Student: The target is a DUF2442 domain-containing protein from Rubrivirga.

Target sequence: MALRTIVSARPAHEGVLHVRFASGEERLFDTRPFQRSDFFQRLADPGYFAQVRVEAGTVTWPEGHDFDPGTVFARGEEVGASAGRAR

Starting nanobody, numbered sequentially: QVKLQQSGGGLVQPGGSLRLSCAASESSFRIVHAGWYRQAPGNQRELVATIGASGRARYADSVKGRFTISRDNAKNTVYLQMNNLEPGDTAVYYCNLDLMSESDEISEYWGQGTQVTVSS

This is the structural model for those sequences.
Amino acid sequence: MALRTIVSARPAHEGVLHVRFASGEERLFDTRPFQRSDFFQRLADPGYFAQVRVEAGTVTWPEGHDFDPGTVFARGEEVGASAGRAR
Amino acid sequence: QVKLQQSGGGLVQPGGSLRLSCAASESSFRIVHAGWYRQAPGNQRELVATIGASGRARYADSVKGRFTISRDNAKNTVYLQMNNLEPGDTAVYYCNLDLMSESDEISEYWGQGTQVTVSS
């Protein structure tokens, strides 16, 4: 399936989200490359970054920042590949 | 090399309408985020409207209800429909796109600018 529904997300470390997809797959999504743009630089603030939530199957922030779930999946680094399985 | 091509500006009377377009030259890239900015002489560039990956649009208070941002992902094009134009809308308008390549590389691009003049 081309759709990659996100069911949970939380900050993993500065600028990086730990996301879980409906498939059960987990990935680390690094937002820092996007933060170089004028729009996304807001995510560099840790307090604001921590306000991420899942809405309509993707990650969103209160001021309208969001990402396409396909982008999150494609750029995300597999968690289970390095650790064997998530705890 | 990706280039952004803007079009649609010009001279218009107060109360008139214009539609700005901003197209990316490479169809294989996809828009992650887009925005329209404007800069009048002697002022700093200000945000006018943005549209995110989910299609969520946001507007500066000064243009709400008059301007509409939209995107056509198949054409890698972003639009700004401007209605009920006022002399205070006179500025050079710039589009700003965050594009992702087929190799998942993210880059920010700015259009060349389009003059909009609302003549009293």

Tutor: All structures and binding outcomes here come from computation, not measurement.

Student: Round one makes S54G and R58V in CDR2. S54 hydrogen-bonds to target D66, while R58 bonds to the target's E63 backbone and rests against G64. What happens?

Tutor: Predicted affinity decreases, and no reliable pose emerges. Losing polar side chains along this target loop may be responsible. The starting design remains the reference.

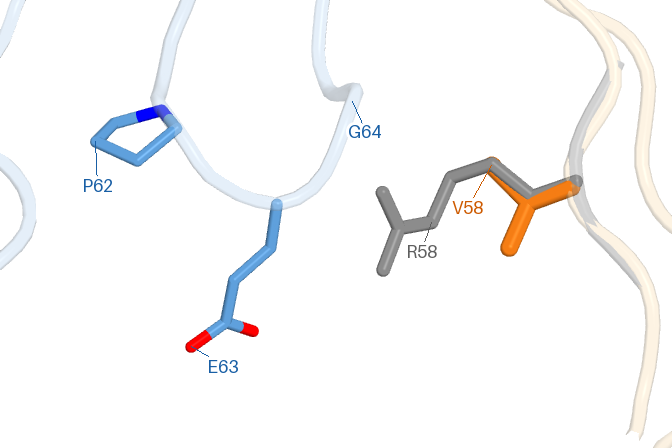
R58V overlaid on the earlier pose near target E63 and G64, with old side chains gray, new ones orange and target residues blue. Throughout, dashed lines are the polar contacts of just the one model drawn; the discussion ignores those that don't recur across predictions.

Student: What about S54R with D104G? In CDR3, D104 bonds through its backbone to target R75.

Tutor: Predicted affinity holds steady, so neither is kept. R54 trades target D66 for A56 and T58. G104 retains the R75 bond, which needs no side chain.

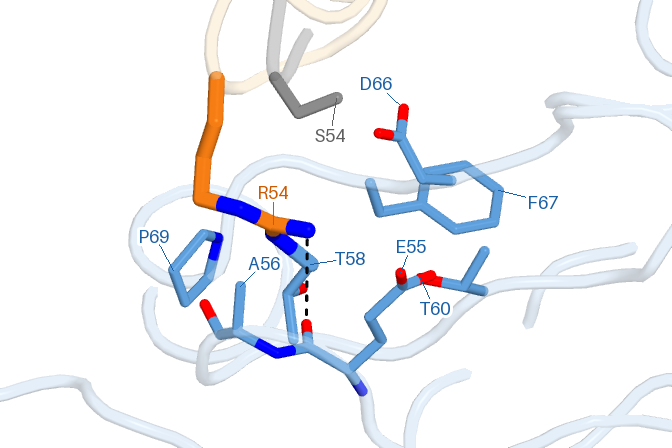
S54R beside target A56, T58 and D66.

Student: Next come S54K, M100T and E108Y. In CDR3, M100 lies against target F34 and R75, and E108 touches target S37, near the similarly charged D38.

Tutor: Predicted affinity decreases. The pose is uncertain, so I can't say which edit outweighs any relief of charge repulsion.

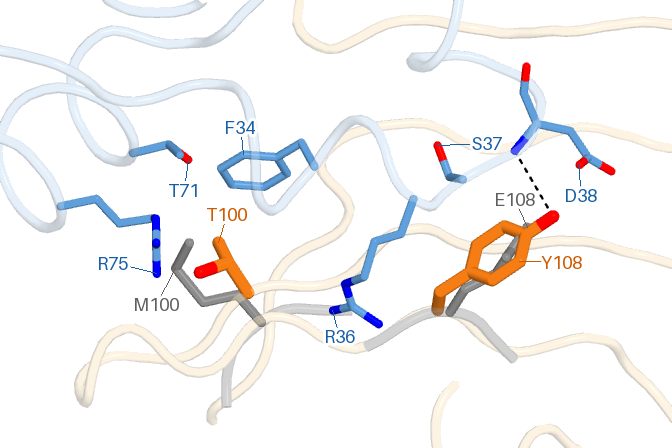
E108Y and M100T near target F34, S37, D38 and R75.

Student: And A53L, D98N and I106V? A53 makes a backbone bond to target D66 and touches F67 and D68. D98 hydrogen-bonds to target S37, and I106 leans on target F34.

Tutor: There is little change in predicted affinity, and the reference stays. L53 keeps target D66 and F67, V106 keeps F34, and N98 exchanges the S37 bond for contact with F39. Binder R56 gains a salt bridge to target D66, so gains and losses may cancel.

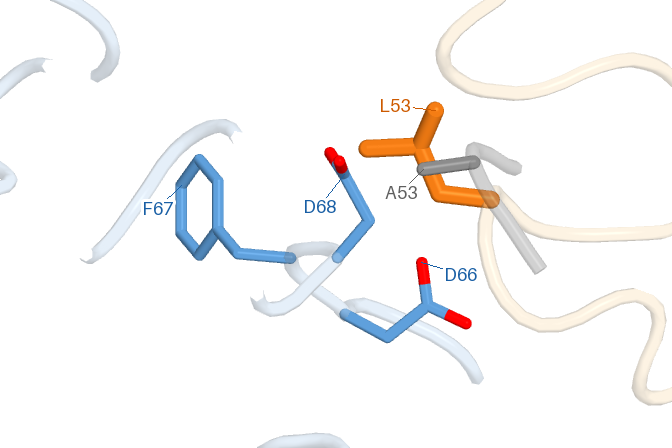
A53L beside target D66, F67 and D68.

Student: Round five combines S54R, D104K and I106V, at the contacts with target D66, R75 and F34 respectively.

Tutor: Predicted affinity increases, making this the reference. R54 rests on target T58, V106 adds P33, and K104 keeps the R75 bond while reaching A74. Lysine's long chain may supply useful packing, though no edit is tested alone.

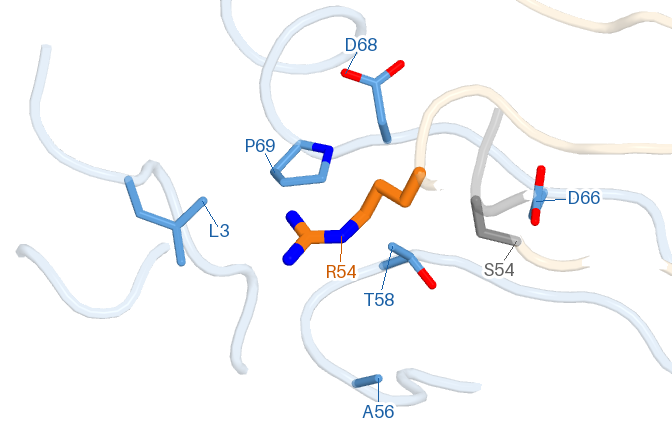
S54R near target T58 and D66.

Student: Now H33A and A53N? H33, in CDR1, sits against target F39 and F40, and A53 currently touches target D68.

Tutor: The pair decreases predicted affinity and is dropped. A33 still meets both rings, and N53 hydrogen-bonds to target D66, D68 and T71. Binder W110 loses target D38, but these contacts don't readily explain the decline.

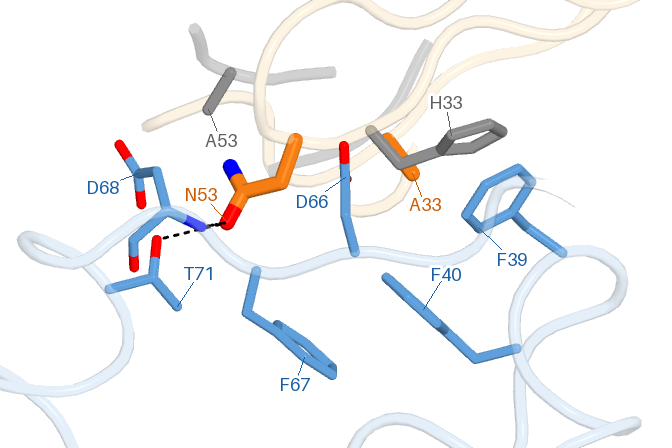
A53N and H33A with target F39, F40, D66, D68 and T71.

Student: How about A53R with D98Q? A53 borders target D68, while D98 bonds to target S37 and now touches F40.

Tutor: Predicted affinity decreases sharply, with no dependable pose. Arginine might seem suited to the nearby acids, but either longer side chain could be hard to accommodate.

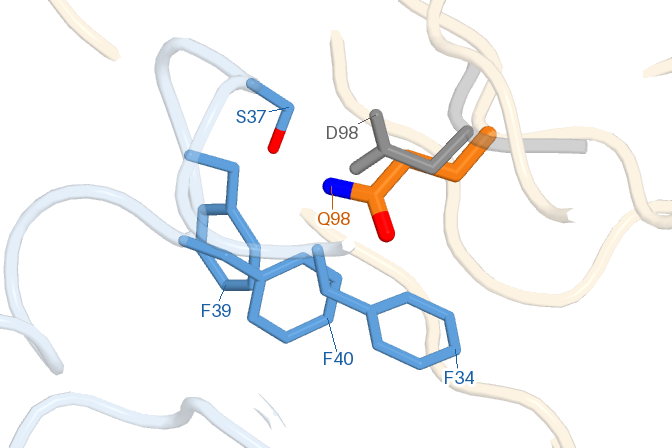
D98Q overlaid on the earlier pose near target S37, F39 and F40.

Student: Then N96F and M100Y, both in CDR3. N96 only grazes target F39, and M100 now rests on target T71 and R75.

Tutor: A large decrease in predicted affinity follows. Without a trustworthy pose, I can only suggest that rigid rings fit worse than the original side chains.

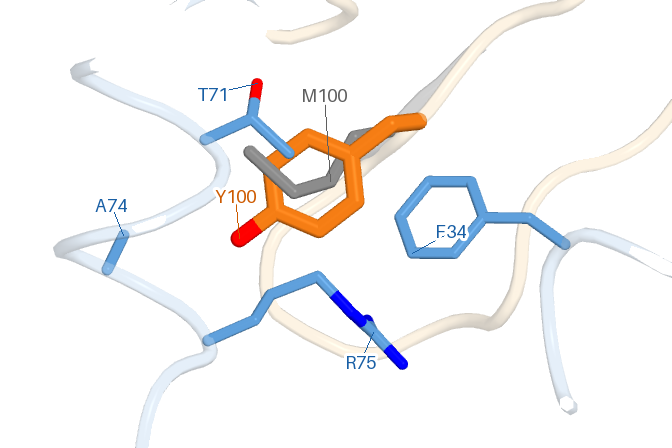
M100Y near target F34, T71 and R75.

Student: What does H33A do alone, replacing the histidine against target F39 and F40?

Tutor: It increases predicted affinity and joins the reference. A33 touches both rings, and binder R54 gains backbone bonds with target A56 and D66, although binder R30 loses its salt bridge to target D68. A methyl group probably suits this hydrophobic patch better than a larger, polar ring. This also implicates A53N in round six.

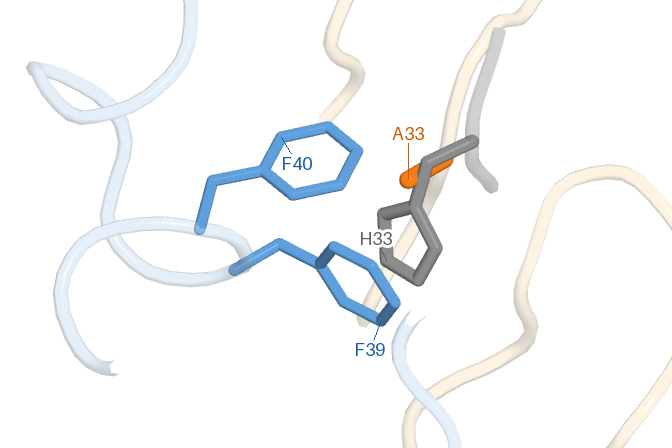
H33A against target F39 and F40.

Student: Next are A53G and R54S. Both old residues make backbone bonds to target D66. A53 also touches target F67 and D68, and R54 reaches A56 and T58.

Tutor: Predicted affinity increases, and both carry forward. The backbone bonds persist, S54 adds its side-chain bond to target D66, and binder R30 regains its salt bridge. Small residues may let this turn settle around the aspartate.

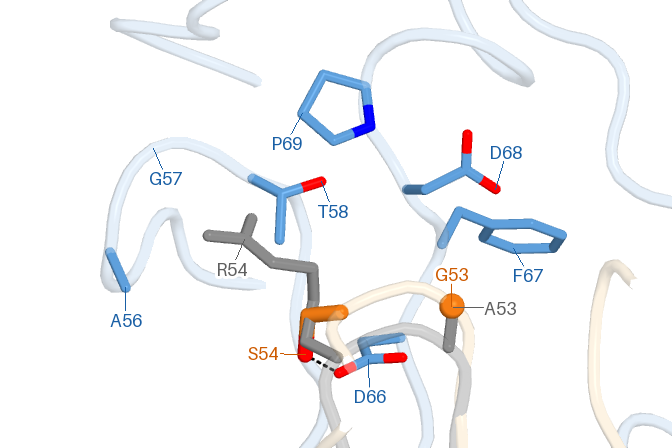
R54S and A53G near target T58, D66, F67 and D68.

Student: What of T50Y, G53R and E108D? T50, in CDR2, touches target F39, and G53 bonds to target D66. E108 meets target S37 and bonds to the D38 backbone.

Tutor: Together they greatly decrease predicted affinity, and the pose becomes unreliable. Added bulk in CDR2 or shorter reach at 108 could be the cause.

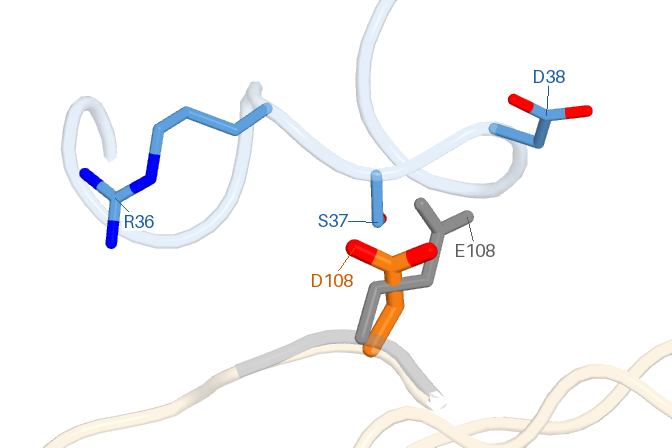
E108D overlaid on the earlier pose near target R36, S37 and D38.

Student: Round twelve makes G52S and R58K. G52 just brushes target F39 and D66, while R58 bonds to the target's E63 backbone and lies along E63 and G64.

Tutor: Here predicted affinity increases, giving a new reference. S52 hydrogen-bonds to target D66, and K58 keeps the E63 bond with less packing. Another hydroxyl at that carboxylate is a plausible reason, though the edits aren't separated.

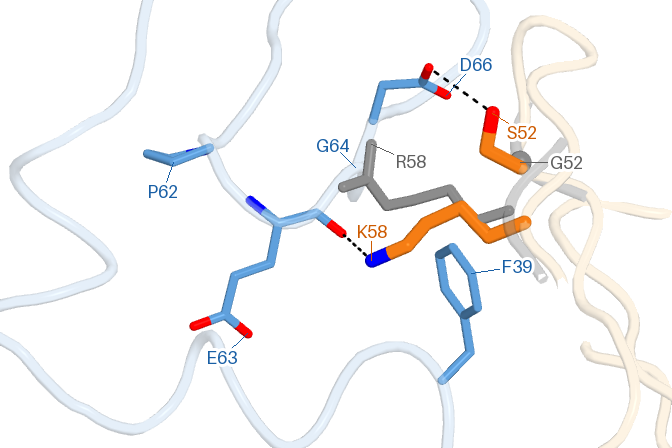
R58K and G52S with target E63, G64 and D66.

Student: And A33H, G53A and V106P? A33 contacts target F39 and F40, G53 target D66, and V106 target P33 and F34.

Tutor: Predicted affinity decreases steeply. Those contacts survive, but binder T50 loses target F39 and binder K104 loses target A74. Restoring histidine undoes a favorable edit, and proline may also distort CDR3.

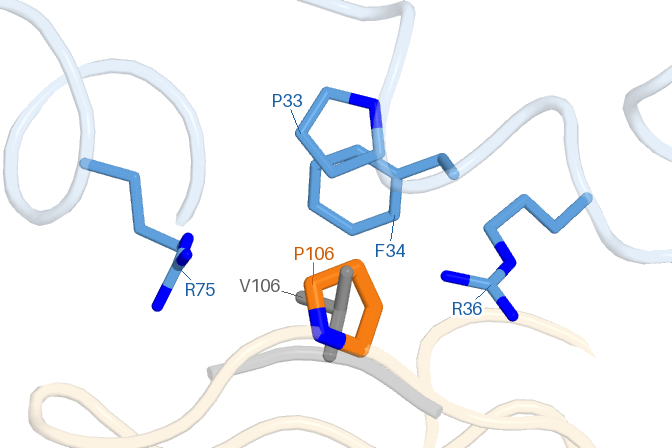
V106P beside target P33 and F34.

Student: What about G53N alone, where glycine offers just its backbone bond to target D66?

Tutor: Predicted affinity is essentially unchanged, so glycine stays. N53 adds packing on target F67 and bonds to D68 and T71, while binder M100 loses T71. The new bonds may merely repay the cost of removing water from polar groups.

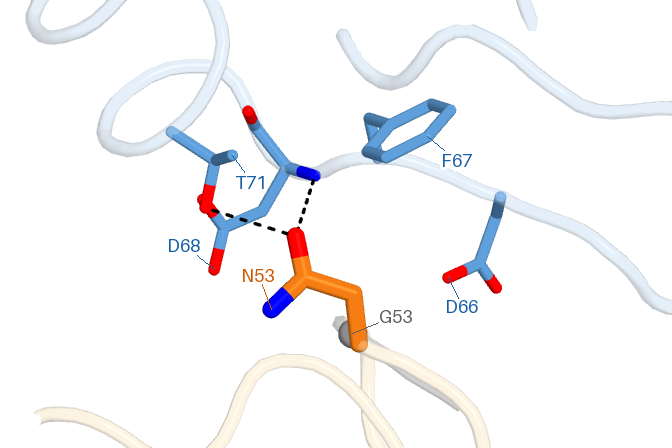
G53N beside target D66, F67, D68 and T71.

Student: Now S52G, G53D and E108P. S52 and G53 bond to target D66, and E108 to the target's D38 backbone.

Tutor: The decrease in predicted affinity is large. D53 makes the same contacts as asparagine but puts negative charge near target D66 and D68, which probably hurts. The side-chain bonds from binder positions 52, 54, 58 and 108 also disappear.

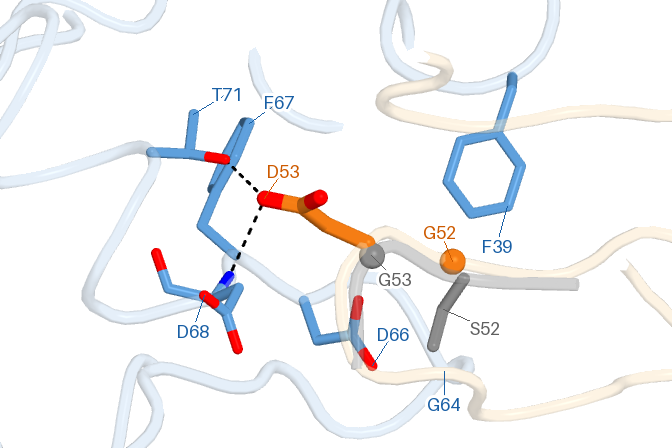
G53D and S52G near target D66, D68 and T71.

Student: How do T50G, D98W and E108Y fare? T50 touches target F39, D98 target S37 and F40, and E108 target S37 and D38.

Tutor: They decrease predicted affinity heavily, leaving no credible pose. Large rings may crowd the target's S37 loop, while glycine would give up packing on F39.

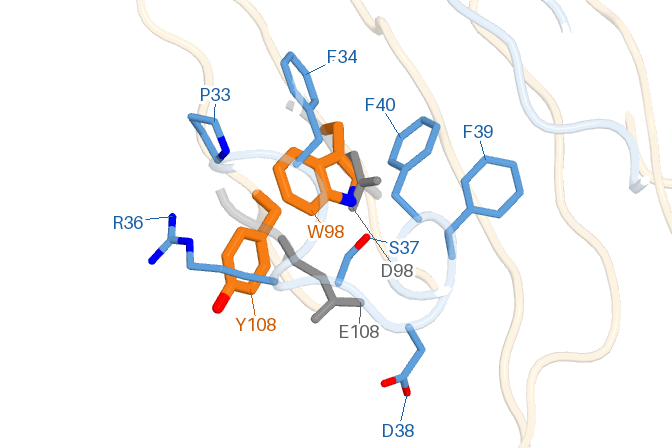
D98W and E108Y near target S37, D38, F39 and F40.

Student: Then V32I, S52G and K104N? V32, in CDR1, nestles among target F34, F40 and F67. S52 bonds to target D66, and K104 contacts target A74 and R75.

Tutor: Predicted affinity shows a large decrease. I32 swaps target F67 for T71, G52 gives up the D66 bond, and N104 keeps R75 but loses A74. Any of these could contribute.

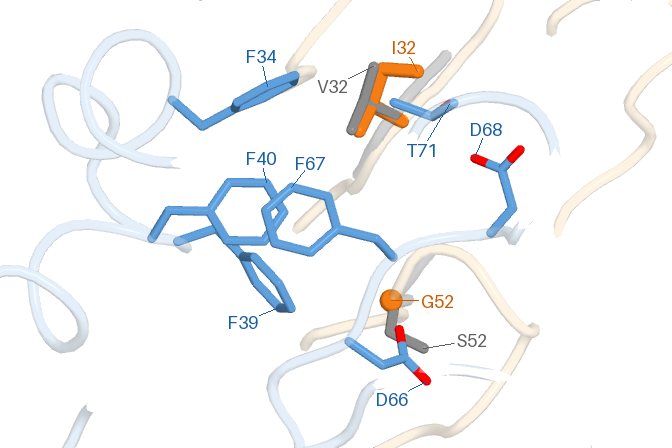
V32I and S52G with target F34, F40, D66, F67 and T71.

Student: What about G53Y, S54I and N96L? G53 and S54 bond to target D66, and N96 now skims target D38.

Tutor: Predicted affinity decreases. Y53 spreads over target F67, D68 and P69, I54 touches E55, and L96 meets D38 and F39. The added packing may not compensate for losing serine's bond to D66 and placing hydrophobic groups beside acids.

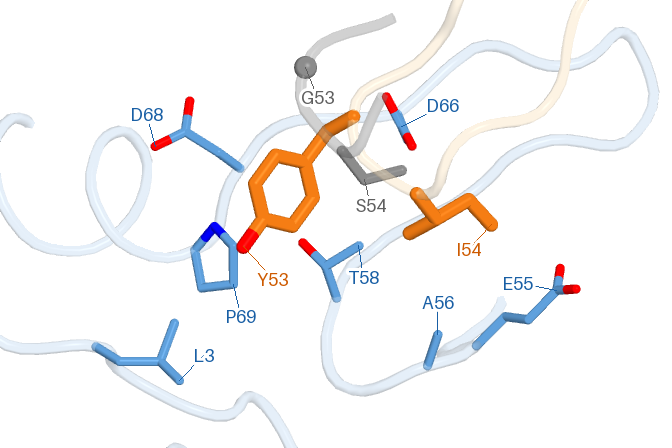
G53Y and S54I near target E55, D66, D68 and P69.

Student: Which design comes out best overall?

Tutor: The reference from round twelve, carrying H33A, G52S, A53G, R58K, D104K and I106V. Its modelled interface is confident, and its predicted affinity is far above the start's.

Final sequence: QVKLQQSGGGLVQPGGSLRLSCAASESSFRIVAAGWYRQAPGNQRELVATISGSGRAKYADSVKGRFTISRDNAKNTVYLQMNNLEPGDTAVYYCNLDLMSESKEVSEYWGQGTQVTVSS

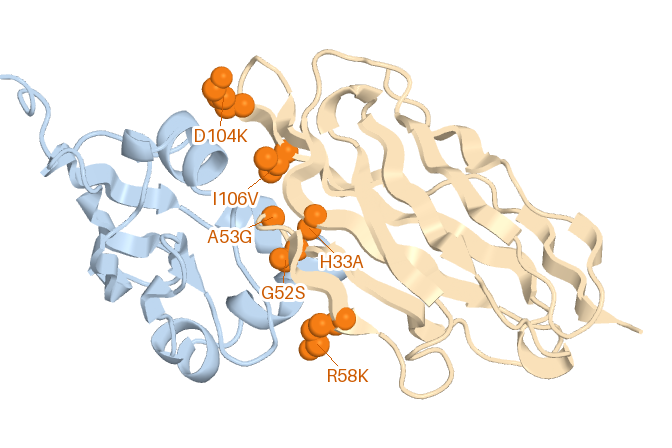
The final complex, with the target pale blue, the binder pale orange and side chains that differ from the start as orange spheres.

Student: So what does this target want from a binder?

Tutor: The predictions favor compact hydrophobic residues against its phenylalanines: binder V32, A33 and V106, with T50 also touching target F39. Only alanine at 33 is shown to help by itself.

Around target D66, they favor serines at binder 52 and 54 for hydrogen bonds, with glycine or a tolerated asparagine between them. Binder R56 pairs with target E55, and K58 bonds to the target's E63 backbone. In CDR3, the favored design keeps polar D98 and E108 at the target's S37 loop, and long, flexible M100 and K104 along its T71 to R75 helix.

The predictions argue against histidine at binder 33, charge at 53, removing the serine hydroxyls, and aromatic rings at 50, 96, 98, 100 or 108. Most of those warnings come from combined edits, so each is tentative.